Engineer: The target is a YCII domain-containing protein from a Rubrivivax species, possibly just one domain of it: MKEFILFMYNDALNAEAANDGEKWDNYFSNLHATGRFDGGSFIGLGLKFQKGQADQMSETDMDGIIRVRAESMAEAKVFLIGNPTYEAGGTVEIRELPRDE

The starting binder is a nanobody, numbered sequentially rather than by an antibody scheme: QVQLQESGGGLVQAGGSLRLSCAASGNVSSIVIVGWYRQAPGKEREFVAGIQGDLIVYADSVKGRFTISRDNAKNTVYLQMNSLKPEDTAVYYCAARVRGYFGRYWGQGTQVTVSS

Predicted starting complex, target first:
């Protein structure tokens, strides 16, 4: 079983749907029921730091993260179903978090 | 269980100033982040400025011209907008993120129009 991270972006055209608390409650309820949810959080304000450069605002619309376990990317894609960001037309990026043993 | 109300928008000449207010009510102790966003007609909403505890962040397009501040006694966040340009014309929204909630609470918006 591999670990995947979903990055939700704050770019949905239907912002009301993407931010609907009841839809998020239902989505997390379903995630918990799968037994494959490893945690998530919304992402706060951020700065970027680079040695020798002035501090800069993080320019990404990255808005939240959710970690799930799945056998493959194709299986991880199932977690897009009912995800309020995805269903509202927003971007959800899925990446594998490789594990050491 | 958080309500936000913006005020202070209007029509102003280029180079002028406006001060927007975002008054919060309801369960205000749960608020972690307050942000200002703006949306011009036919464009995507964009981040303008935000405050989270002592951290203040500005979009590059407004840095040096806009200032965000907070009055905790009034549960109000302000956006002082100086040196306004026609491209600052938009509906300005405040938004709050609260502890334990993945969504945002939005205000209804206030129109800012900058004429050349």

Where does it sit?

Analyst: On a surface built from the target's helical N19, G21, W24, D25 and F28, strand residues including F42 and D63, and loop residues including L45, L47 and M57. All structures and outcomes here are computed, not measured, and may be mistaken. Each mutant is compared with the reference, the best design so far.

Engineer: The binder's R97, in CDR3, lies against the target's F42 and holds D63 by a salt bridge and a backbone hydrogen bond. Weaker or stronger with R to Y at position 97?

Analyst: Predicted far weaker, with no reliable pose. Tyrosine probably cannot replace arginine's long, charged reach toward D63.

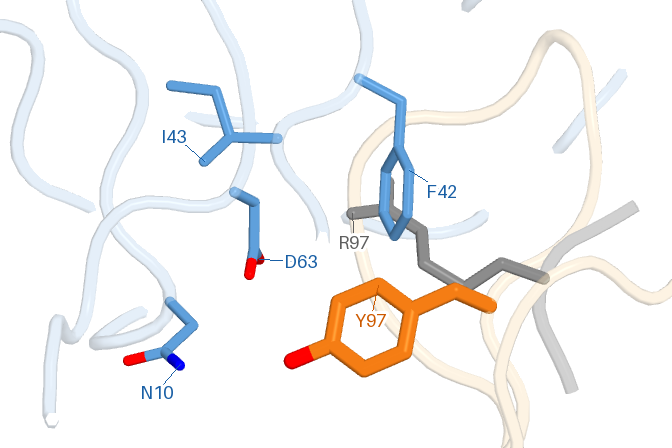
R to Y at position 97 near target F42 and D63, with old side chains gray, new ones orange and target residues blue. These views use one predicted model apiece and draw its polar contacts as dashes; the text counts only contacts that most of the models share.

Engineer: CDR2's L55 touches target L45 and L47, while CDR3's F102 nestles among M8, W24, F28 and F42. Are L to M at position 55 and F to H at position 102 together expected to increase affinity?

Analyst: No; a decrease is expected, and the pose is uncertain. Polar histidine may suit that greasy pocket poorly, but the mutations aren't separated.

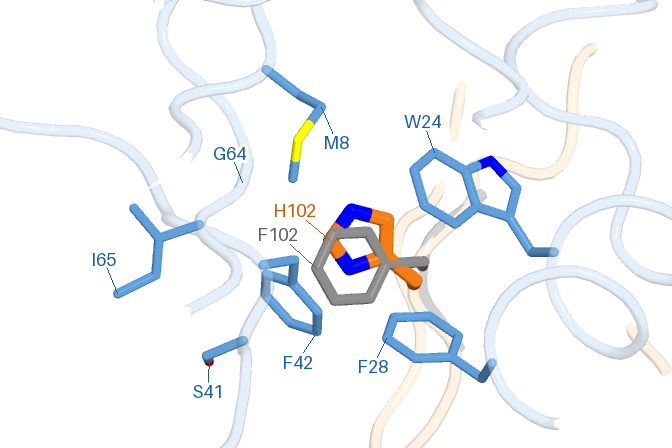
F to H at position 102 among target M8, W24, F28 and F42.

Engineer: How should L to F at position 55, beside target L45 and L47, rank?

Analyst: Level with the reference in predicted binding. The ring keeps both contacts and adds G46, while the binder's Y101 loses a hydrogen bond to G21. Either hydrophobic side chain seems adequate.

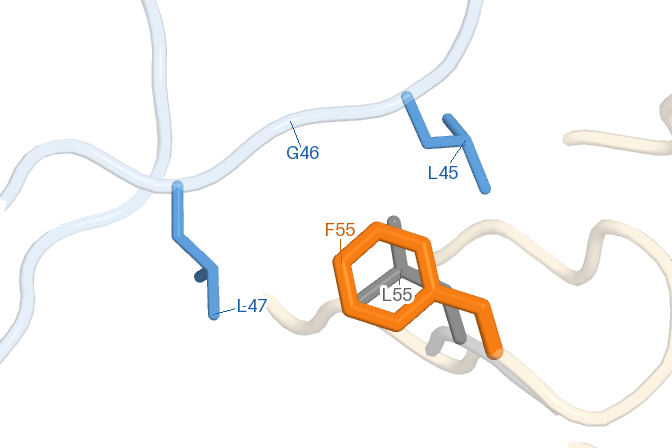
L to F at position 55 beside target L45, G46 and L47.

Engineer: CDR3's V98 only grazes target F42. V to L at position 98: gain, loss or wash?

Analyst: A predicted wash. Leucine also just brushes F42, so its extra carbon probably buries little.

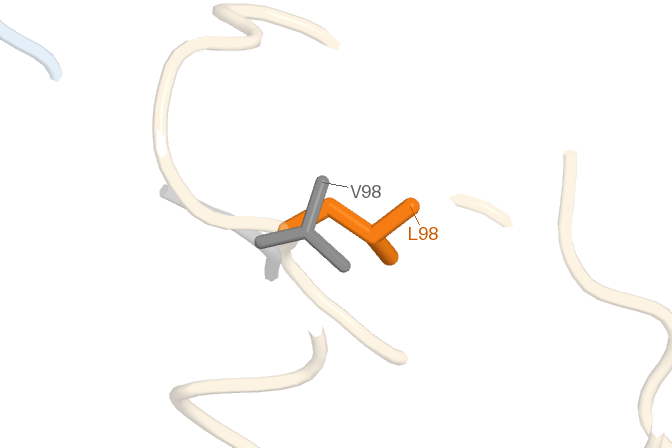
V to L at position 98, with no target residue near enough to draw.

Engineer: CDR1's I33 rests on target F42, G44 and L45, and CDR2's Y58 skims M57. Weaker or stronger with I to F at position 33 plus Y to T at position 58?

Analyst: Weaker, the prediction says, without a dependable pose. A ring at 33 might crowd the target, though either mutation could be responsible.

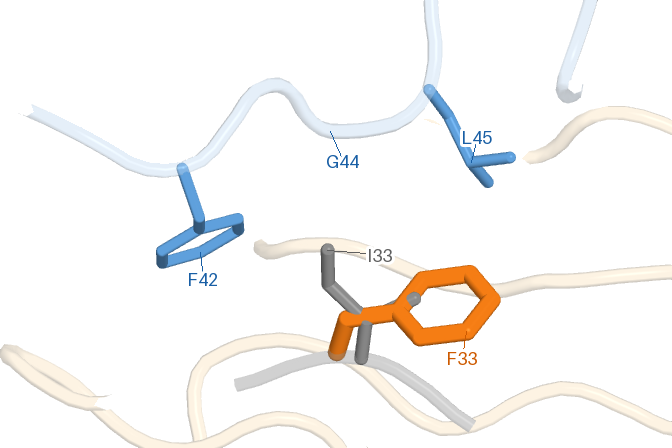
I to F at position 33 near target F42, G44 and L45.

Engineer: CDR3's G100 has no lasting target contact. Is G to K at position 100 expected to raise affinity?

Analyst: No; no change is expected. Lysine forms a salt bridge with target D25, but the binder's Y101 loses its hydrogen bond to G21 and other contacts shift, perhaps cancelling the benefit.

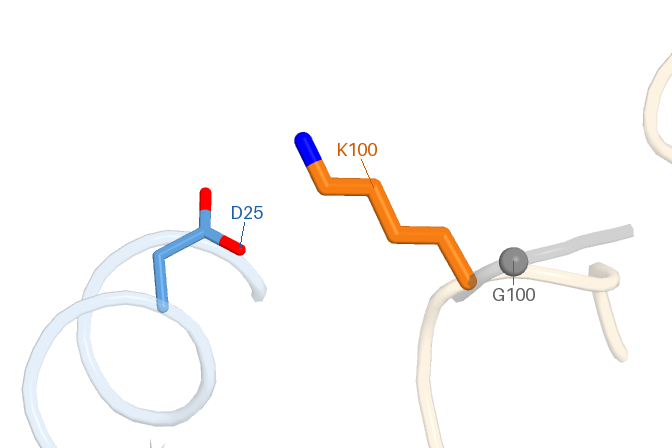
G to K at position 100 near target D25.

Engineer: CDR3's R104 pairs with target D63, touches N19 and hydrogen-bonds to it through the backbone. Where does R to D at position 104 rank?

Analyst: Below the reference in the prediction, with no trustworthy pose. Aspartate removes the salt bridge and likely repels D63.

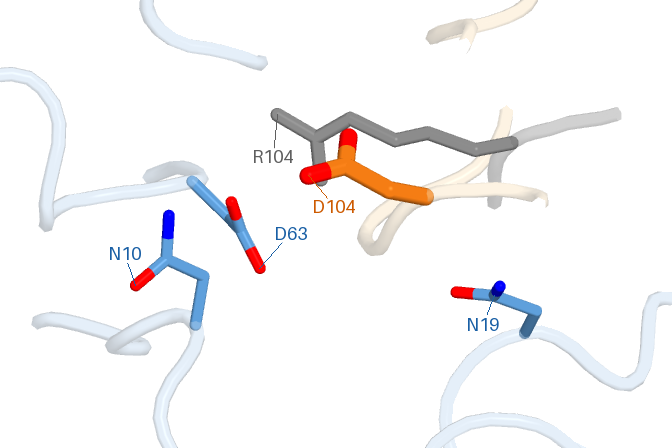
R to D at position 104 near target N10, N19 and D63.

Engineer: Back to I33, over target F42, G44 and L45. Quick check on I to S at position 33: gain, loss or wash?

Analyst: A wash, as modelled. Serine makes no steady contact, and the binder's R97 trades its D63 salt bridge for a hydrogen bond to the I43 backbone. Apparently isoleucine's packing is dispensable, and that bridge can be compensated.

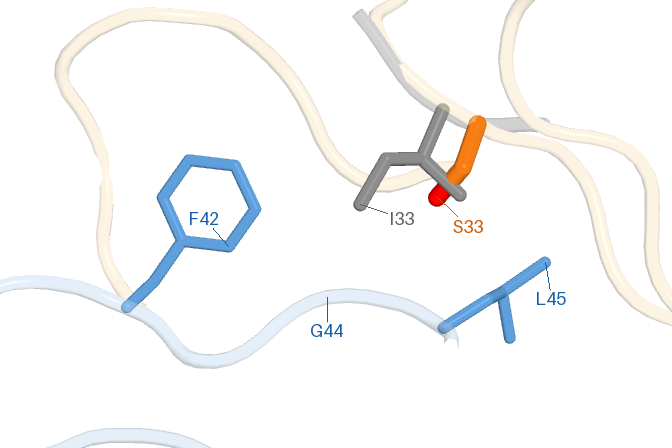
I to S at position 33 near target F42, G44 and L45.

Engineer: R97 engages target F42 and D63, and F102 fills the W24 pocket. Weaker or stronger with R to P at position 97 and F to H at position 102?

Analyst: Much weaker by prediction, and no convincing pose emerges. Proline removes the charge and may distort CDR3, while histidine adds polarity to the pocket. Their shares are unknown.

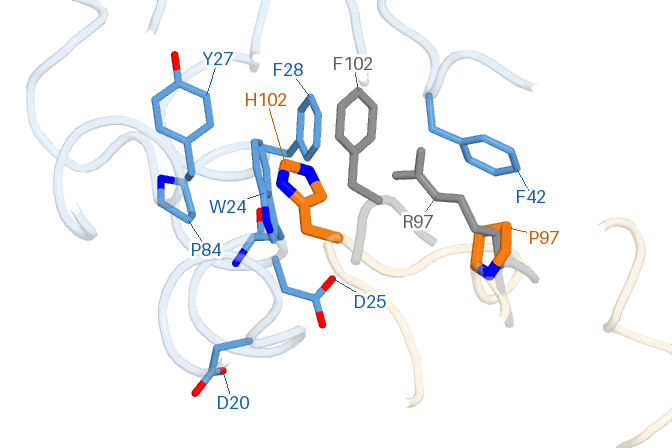
R to P at position 97 and F to H at position 102, overlaid on the earlier pose near target W24, F28 and F42.

Engineer: CDR3's G103 scarcely reaches target N19 and W24. Should we expect higher affinity from G to N at position 103?

Analyst: Yes, an increase is expected, and this mutant becomes the reference. Asparagine settles against N19 and G21, while the binder's Y101 lets go of G21. A small polar side chain plausibly fills space that glycine leaves empty.

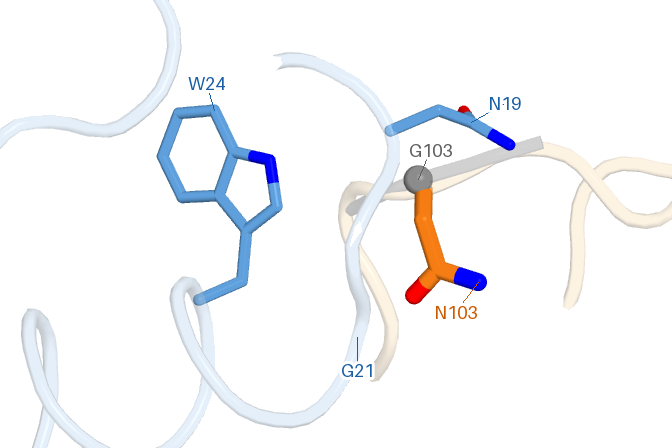
G to N at position 103 beside target N19, G21 and W24.

Engineer: F102 contacts target M8, W24, F28, G40, S41, F42 and G64. How does F to M at position 102 rank?

Analyst: Above the reference in computed binding, so it carries forward alongside N103. Methionine drops the glycine contacts and keeps the rest. Its flexible, nonpolar chain may fit between the aromatic walls more comfortably than a rigid ring.

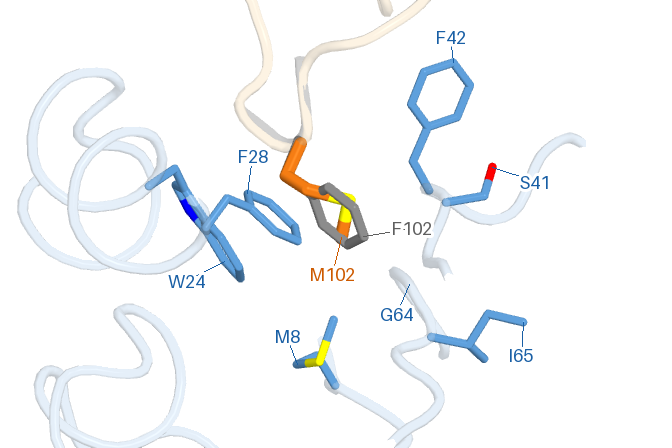
F to M at position 102 among target M8, W24, F28 and F42.

Engineer: CDR1's V32 leans on target F42. Gain, loss or wash for V to Y at position 32?

Analyst: A large predicted loss, leaving the pose unresolved. Tyrosine is probably too bulky for that space.

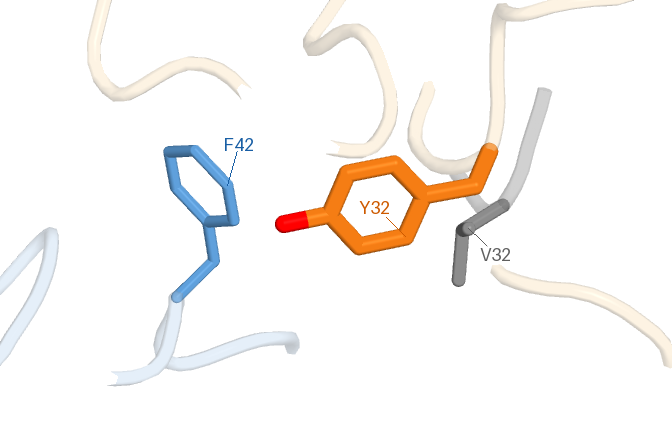
V to Y at position 32 beside target F42.

Engineer: N103 touches target N19 and G21, and R104 bonds to N19 and D63. Weaker or stronger with N to S at position 103 plus R to H at position 104?

Analyst: Far weaker, as computed. Serine touches only N19. Histidine keeps the backbone hydrogen bond, but both its position and R97 lose their salt bridges to D63. That lost pairing is a likely cause, though serine may contribute.

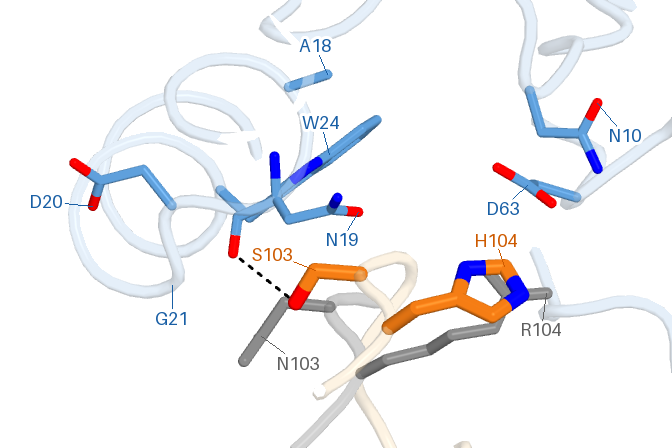
N to S at position 103 and R to H at position 104 near target N19, G21 and D63.

Engineer: Is V to I at position 32, against target F42, expected to increase affinity?

Analyst: No; it is expected to stay about the same. Isoleucine keeps the F42 contact, suggesting room for one more carbon but no reward.

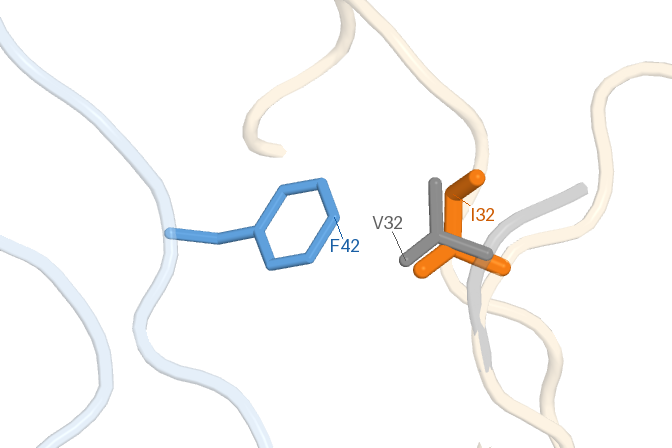
V to I at position 32 beside target F42.

Engineer: With V32 on target F42 and R104 on N19 and D63, how do V to S at position 32 and R to G at position 104 rank together?

Analyst: Far below the reference in predicted binding, with no settled pose. Removing both a nonpolar contact and a salt bridge could explain it, but blame can't be divided.

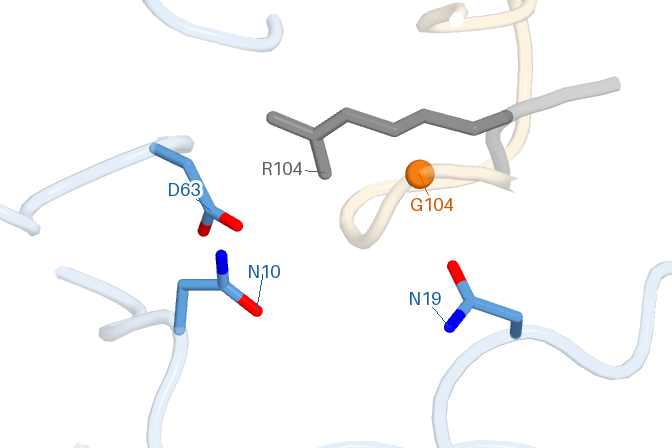
R to G at position 104 near target N10, N19 and D63.

Engineer: I33 covers target F42, G44 and L45, while CDR3's Y101 now only brushes F42. I to V at position 33 with Y to K at position 101: gain, loss or wash?

Analyst: A predicted gain, and both mutations are kept. Valine retains F42 and L45, and lysine forms a salt bridge with D25. That pairing may help, but neither mutation is isolated, and a similar bridge from position 100 brings no net gain.

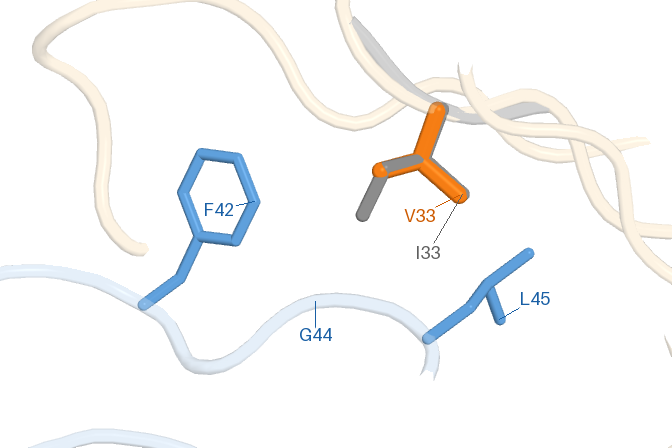
I to V at position 33 near target F42, G44 and L45.

Engineer: Which design comes out best overall?

Analyst: The one carrying V33, K101, M102 and N103, predicted to bind far better than the start, with a confidently modelled interface: QVQLQESGGGLVQAGGSLRLSCAASGNVSSIVVVGWYRQAPGKEREFVAGIQGDLIVYADSVKGRFTISRDNAKNTVYLQMNSLKPEDTAVYYCAARVRGKMNRYWGQGTQVTVSS

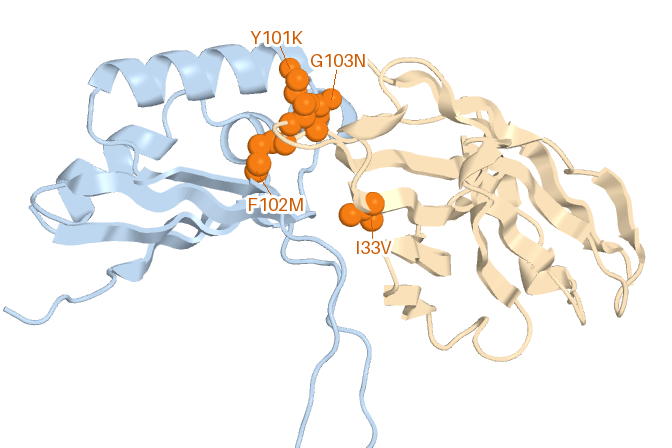
The final complex, with the target pale blue, the binder pale orange and the changed side chains as orange spheres.

Engineer: So what does this target want from a binder?

Analyst: The predictions favor arginines at binder positions 97 and 104 facing target D63, methionine at 102 among W24, F28 and F42, and asparagine at 103 against N19 and G21. Lysine at 101 toward D25 is favored together with valine at 33. Position 32 suits valine or isoleucine against F42. Binder F47, L55 and V57 cover the target's L45, L47 and M57 patch, where Q52 hydrogen-bonds to the L45 backbone.

They argue against replacing either arginine or putting tyrosine at 32. Histidine at 102 and phenylalanine at 33 are also suspect, though each appears only alongside another mutation.